# Shaping a nanobody against a bacterial SCP domain

A glutamate projects from a helix of the target, a bacterial SCP orthologue domain-containing protein from Actinomycetaceae, and meets both the framework and CDR3 of the starting nanobody. Other acidic residues, small alanines and a loop arginine complete the site. All structures and outcomes here are computed, and none has been tested experimentally.

Target sequence: MPGTIESHQAMPLLARAAAGETLEADQARTAARFALRELAQRHPGRSVEVRVPFAGAVQILPGPSHRRGTPPNVVEMAIGVFVDLCVGRSTWDEAVAAGEVSASGVRASLSGLVPLYGDAILARWR

Starting nanobody: QVQLVESGGGSVQAGGSLRLSCAASGSISSILLVGWYRQAPGKQRELVAAITSEGNTYYADFVKGRFTISRDNAKNTVYLQMNSLKPEDTAVYYCKAKPPYDRDTLHRDIYWGQGTQVTVSS

Predicted complex (target, then binder):
């Protein structure tokens, strides 16, 4: 959503990352945290947990949340892996094939949910 | 610093075979994943196949057993054997190299080749 303080801080960072620029650690955390919230806003629910250490975690996707006696569906990856997925530098299938994501549970997948930002959107923030 | 050069493209009749090569200059032993992508005119670039440094492979659903990716670390080269080619396989094929994410610099350089044309005529 344009006009938020968070979007004005994070979107230029995501655009720089998409162009291949190295972000400082605090900038990378800012970009990843914003993208995590965007992911949850686009796909609300509590059936899958997405964890990005040092940036945060969100719950996404509708469906049953049977937490009693069963482990949740969990996806976990490093900040750089998540940011690359969000801006399209890598695909979900590549990240899985490379062993860069930890996925536990039948529904633990971001297939079809990333990237969050296409080239046209990122270009406006460059 | 890695440069990728694709070769092996060309024109072939439907049902034919081609073998694409992606030769790397520089150290490919540190590359986590090498993938083949293709882009037909007016379409988005799509992943075809990928292979990791450990030899694990991925194939897009449309491949349906027709293509095989392989890696020769001694030659710094990744191959895509394409059999039973269809006119729908006509595209520019690109090689992509993805090194491990660098925890110290928080960065990953991604390398692309220049592409090699594959044309399949009926």
């Amino acid at each position: 959503m344009p006009g938020t303080i968070e979007s004005h801080q994070a979107m230029p960072l995501l655009a720089r990352a998409a162009a291949g620029e190295t972000l400082e650690a605090d900038q990378a955390r800012t970009a990843a945290r914003f993208a995590l919230r965007e992911l949850a806003q686009r796909h609300p629910g509590r059936s899958v947990e997405v964890r990005v250490p040092f940036a945060g975690a969100v719950q996404i996707l509708p469906g049953p949340s049977h937490r009693r006696g069963t482990p949740p569906n969990v996806v976990e990856m490093a900040i750089g892996v998540f940011v690359d997925l969000c801006v399209g530098r890598s695909t979900w299938d590549e990240a899985v094939a490379a062993g860069e994501v930890s996925a536990s549970g039948v529904r633990a997948s971001l297939s079809g949910l990333v990237p969050l930002y296409g080239d046209a959107i990122l270009a406006r923030w460059r | 610093q890695v440069q990728l050069v694709e070769s092996g493209g060309g024109s072939v009749q439907a049902g034919g075979s081609l073998r694409l090569s992606c030769a790397a200059s520089g150290s490919i032993s540190s590359i986590l994943l090498v993938g083949w992508y293709r882009q037909a005119p007016g379409k988005q670039r799509e992943l075809v196949a990928a292979i990791t440094s450990e030899g694990n492979t991925y194939y897009a659903d449309f491949v349906k057993g027709r293509f095989t990716i392989s890696r020769d670390n001694a030659k710094n080269t990744v191959y895509l054997q394409m059999n039973s080619l269809k006119p729908e396989d006509t595209a520019v094929y690109y090689c992509k190299a993805k090194p491990p994410y660098d925890r110290d610099t928080l960065h990953r350089d991604i390398y692309w080749g220049q592409g090699t044309q594959v044309t399949v005529s009926s």

Numbering is sequential along each chain, without an antibody scheme. Each step mutates the parent sequence, the best nanobody so far.

## Step 1: P99E

Is P99E predicted to bind more strongly than the parent sequence, or more weakly?

Result: More strongly, and it is kept. The CDR3 proline has no steady target contact, and glutamate only grazes target E100, so direct contact explains little. Removing proline may let the loop settle differently: binder L47 and K98 now pack against target E94, although Y37 stops doing so.

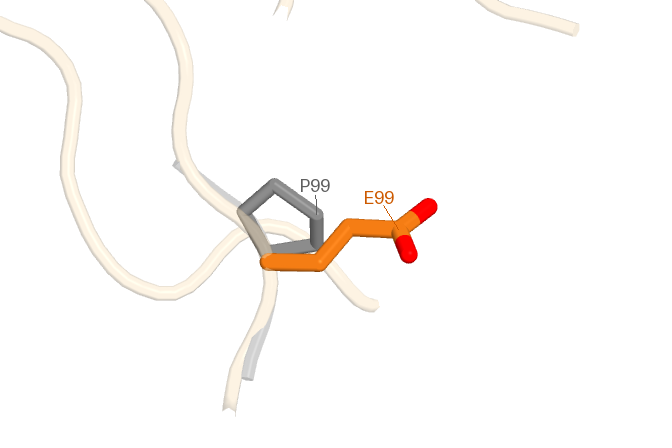
P99E, with no target residue near enough to draw; close-ups show old side chains gray, new ones orange and target residues blue. Dashes in these pictures mark polar contacts in a single prediction; some don't hold up in repeat predictions, and the text doesn't count them.

## Step 2: L32A/Y58F

Is predicted binding impaired by L32A/Y58F?

Result: Yes, severely, and both are discarded. In CDR1, alanine gives up leucine's packing on target A98 and E100. In CDR2, phenylalanine still rests on target D93 but lacks the hydroxyl that hydrogen-bonds to it, and loses target A97. Either mutation could be responsible.

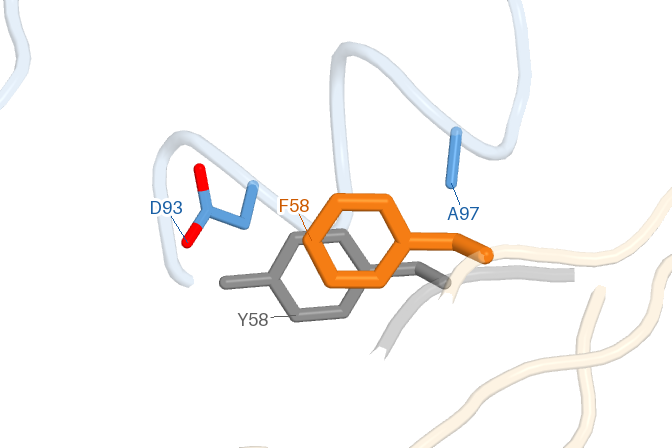
Y58F beside target D93 and A97.

## Step 3: I110D

Does the I110D variant lose predicted affinity?

Result: Yes, so isoleucine stays. This CDR3 residue packs against target R89. Aspartate might seem a natural partner for arginine, but it forms no salt bridge and lies near the like charge of target E94. Lost packing and repulsion probably both contribute.

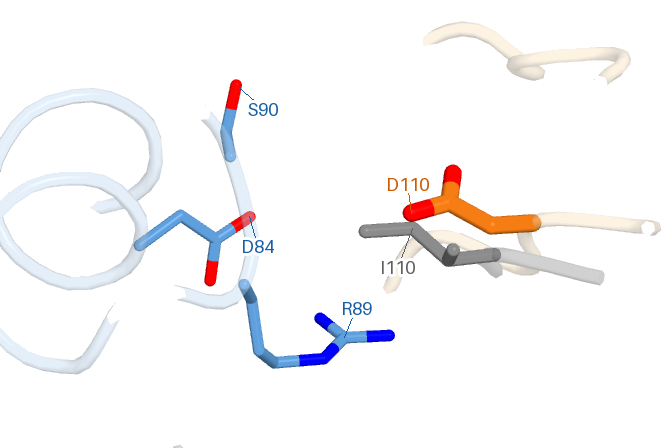
I110D with target D84, R89 and S90.

## Step 4: L106I

Does L106I bring about stronger predicted binding?

Result: No, binding weakens, and leucine stays. At this CDR3 position, leucine packs on the helical target residue A25. Isoleucine instead reaches target L23, A28, G80 and V83. Touching more residues does not ensure a better fit, and the contacts leave the decline unexplained.

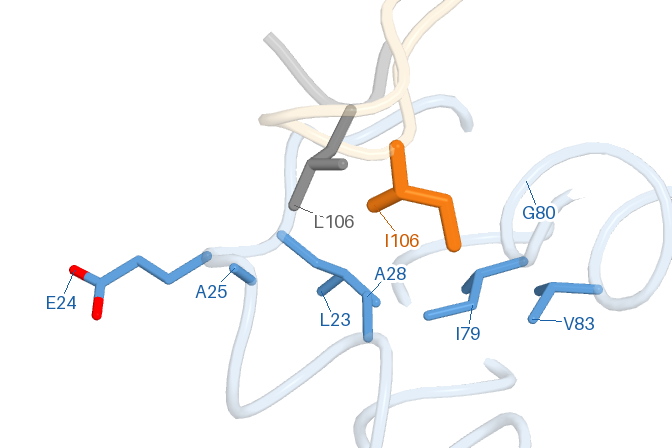
L106I among target L23, A25, A28, G80 and V83.

## Step 5: L106F/R108H

Which better describes L106F/R108H in the model, a stronger binder or a weaker one?

Result: A weaker one, so neither CDR3 mutation is kept. Phenylalanine retains target A25 and adds A28. Histidine keeps the backbone hydrogen bond to target R89, but replaces arginine's salt bridges to target D84 and E100 with a hydrogen bond to E100. Losing charge in this acidic patch is a plausible cost, though the pair cannot be separated.

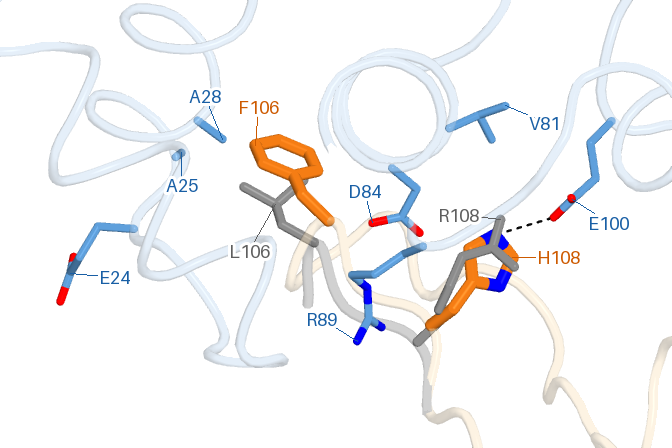
L106F/R108H with target A25, A28, D84, R89 and E100.

## Step 6: T52V

Does T52V harm predicted binding?

Result: Not at all; binding is enhanced, and valine joins the parent sequence. Both side chains at this CDR2 position merely brush target A97 and A98. Exchanging a hydroxyl for a methyl may suit those nonpolar alanines, but no new contact confirms it.

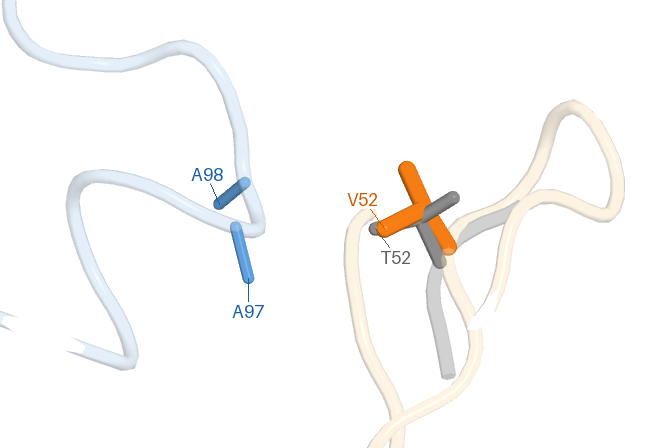
T52V near target A97 and A98.

## Step 7: K98Q

Is the K98Q variant expected to lose affinity?

Result: No, it gains affinity and is carried forward. In CDR3, lysine's salt bridges to target E94 and E100 give way to a glutamine hydrogen bond with target S90. Binder Y37 regains packing on E94, and the backbone of binder Y101 bonds to E100, while some packing elsewhere is lost. A neutral polar group may fit this spot better than a charge, which is costly to strip of water.

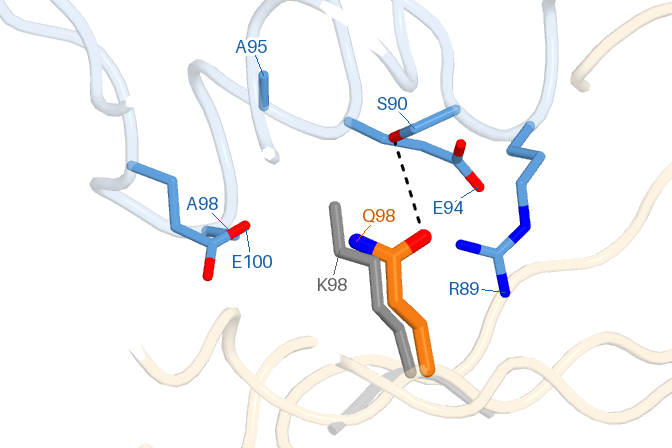
K98Q with target S90, E94 and E100.

## Step 8: L33Y

Does L33Y strengthen modelled binding?

Result: No, it weakens it greatly, and leucine stays. The CDR1 leucine packs on target E94, while tyrosine extends to A97 and A98 as well. However, binder Y58 loses its hydrogen bond to target D93, and framework residues Y37 and L47 lose packing on target T91 and E94, respectively. The ring may crowd its neighbours off this helix.

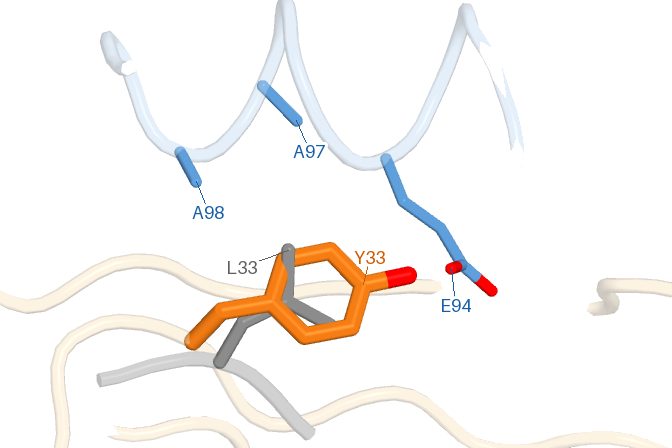
L33Y against target E94, A97 and A98.

## Step 9: Y101D

Is Y101D a stronger or a weaker predicted binder than the parent sequence?

Result: A far weaker one, and it is dropped. The CDR3 tyrosine covers target A78, G80 and V81. Aspartate keeps the backbone bond to target E100 and touches G80 and V81, but misses A78, and binder L106 leaves target A25. A short, charged group probably makes a poor cover for this nonpolar surface.

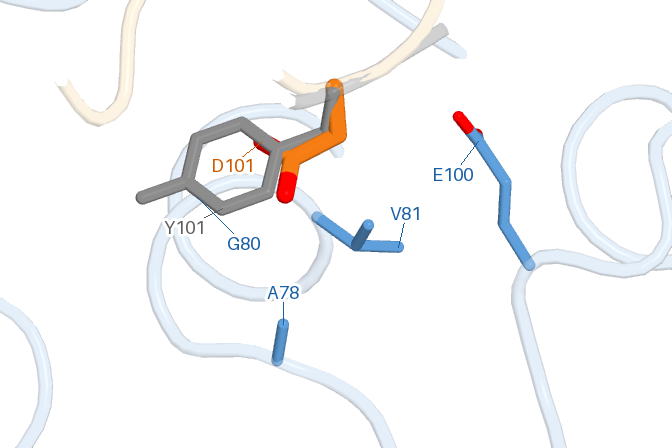
Y101D with target A78, G80, V81 and E100.

## Step 10: Q98V

Is computed binding impaired by Q98V?

Result: Yes, and glutamine remains. Valine's side chain cannot hydrogen-bond to target S90 and scarcely reaches target E94, while binder Y37 loses packing on target T91 and E94. Together with step 7, this suggests that removing the charge is not enough and that reach and polarity matter too.

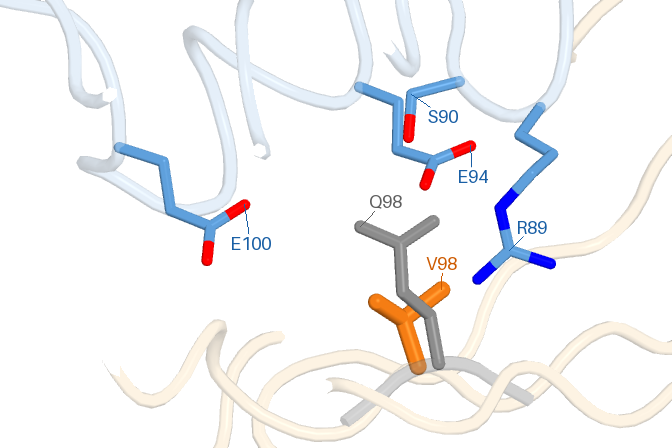
Q98V near target S90 and E94.

## Step 11: Y101H

Does Y101H cost predicted affinity?

Result: Yes, a great deal, so tyrosine stays. Histidine packs on target G80 and V81 and hydrogen-bonds to D84 and the G80 backbone. Yet the contact with target A78 and the backbone bond to target E100 disappear, and binder L106 shifts from target A25 to I79. New polar bonds apparently cannot replace the larger ring's coverage.

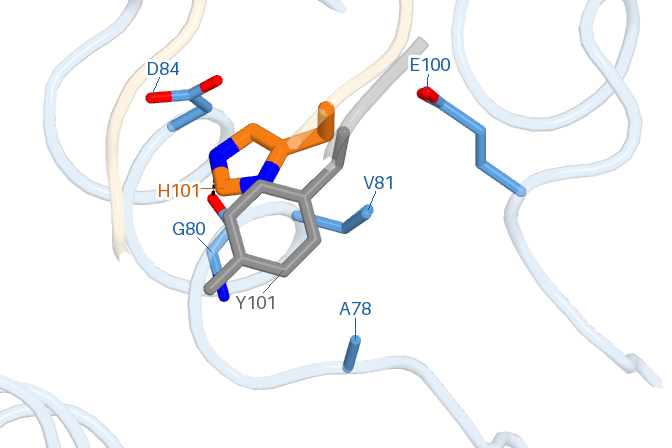
Y101H with target A78, G80, V81, D84 and E100.

## Step 12: I110M

Does I110M lead to stronger predicted binding?

Result: No, binding weakens, and the mutation is dropped. Methionine packs on target R89 just as isoleucine does, so the contacts do not explain the difference. Since aspartate also fares worse here, isoleucine's compact, branched, nonpolar shape may be what matters.

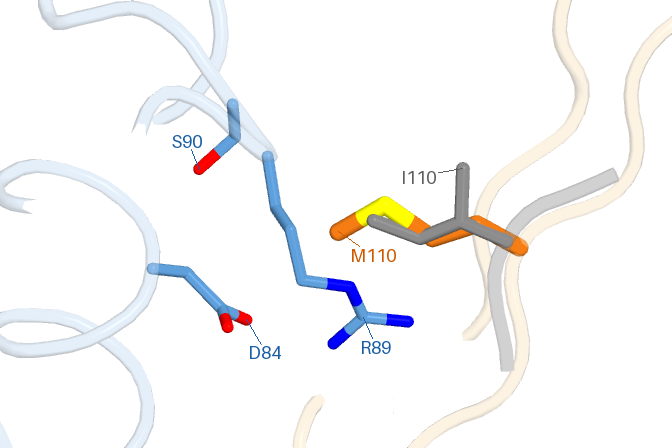
I110M beside target D84, R89 and S90.

## Step 13: L32M/Y58T

Which better describes L32M/Y58T, a stronger predicted binder or a weaker one?

Result: A stronger one, and both mutations are kept. Methionine has no steady contact where leucine touched target A98, though binder V52 now packs there. Threonine gives up the hydrogen bond to target D93 but packs on both D93 and A97. Neither mutation can take sole credit. That hydrogen bond is evidently dispensable here, so its loss may not explain step 2.

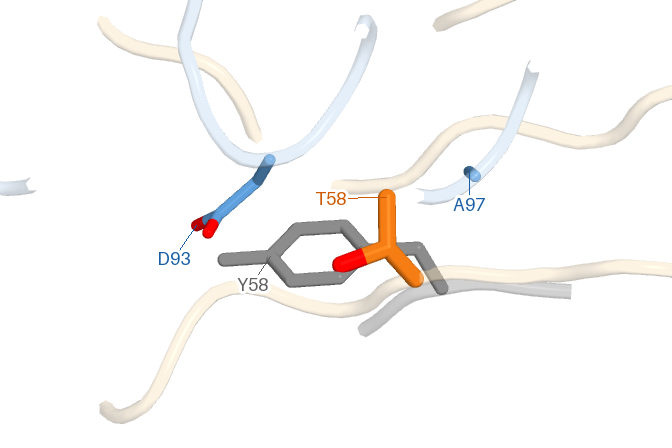
Y58T beside target D93 and A97.

## Step 14: Y101L

Does Y101L impair modelled binding?

Result: Yes, and tyrosine is retained. Leucine touches only target G80, losing A78, V81 and the backbone bond to E100. Binder R103 and L106 also leave target A78 and A25, respectively. Nonpolar character alone seems insufficient: every replacement for tyrosine loses A78 and disturbs L106, suggesting that the ring also supports the loop.

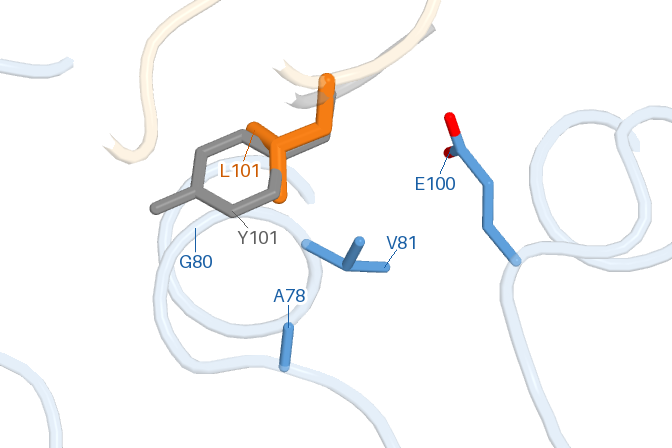
Y101L with target A78, G80, V81 and E100.

## Step 15: L33A/I110D

Does the L33A/I110D variant lose affinity in the prediction?

Result: Yes, heavily, and it is discarded. The mutations remove the leucine that packs on target E94 and A98 and the isoleucine that packs on target R89. The model cannot place this variant reliably, so its contacts are unknown. I110D is already unfavorable in step 3, and the share due to L33A is uncertain.

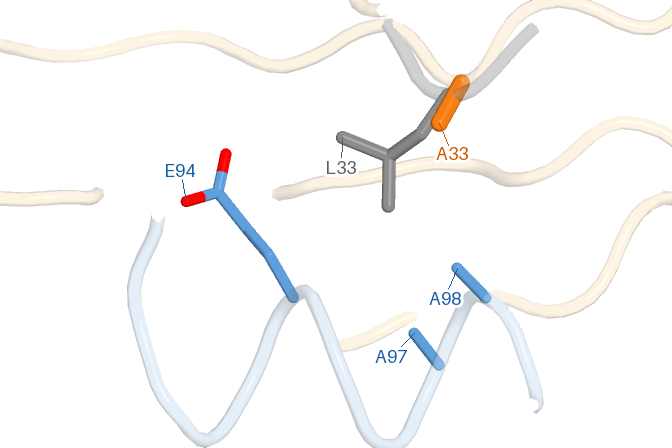
L33A near target E94, A97 and A98, with the variant overlaid on the earlier design's pose.

## What this target wants

The best design carries L32M/T52V/Y58T/K98Q/P99E. It has a confidently modelled interface and is predicted to bind far better than the starting nanobody.

Final nanobody: QVQLVESGGGSVQAGGSLRLSCAASGSISSIMLVGWYRQAPGKQRELVAAIVSEGNTTYADFVKGRFTISRDNAKNTVYLQMNSLKPEDTAVYYCKAQEPYDRDTLHRDIYWGQGTQVTVSS

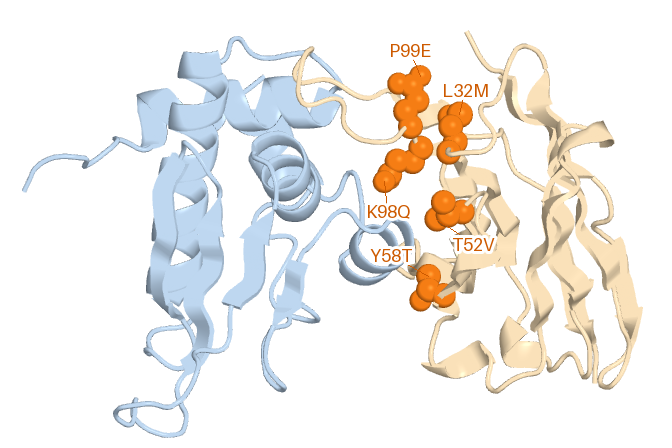
The final complex, with the target pale blue, the binder pale orange and the mutated side chains as orange spheres.

The predictions favor a CDR3 with a large aromatic, Y101, over target A78, G80 and V81, a neutral polar Q98 reaching target S90, and the aliphatic L106 and I110 on target A25 and R89. Binder R108 pairs with target D84 and E100, although its role is never tested alone. Binder Y37, L47 and K96 surround target E94, and H107 bonds to target T22, but these are never mutated.

Along the target helix from D93 to A98, the predictions favor modest side chains: L33, V52 and T58, the last tested only alongside M32. Glutamate is preferred to proline at binder position 99, for reasons that remain unclear.

The predictions disfavor tyrosine at binder position 33, valine at 98, smaller residues at 101, an acid at 110, and even conservative swaps at 106 and 110. Extra contacts or salt bridges do not by themselves mark a better design against this target.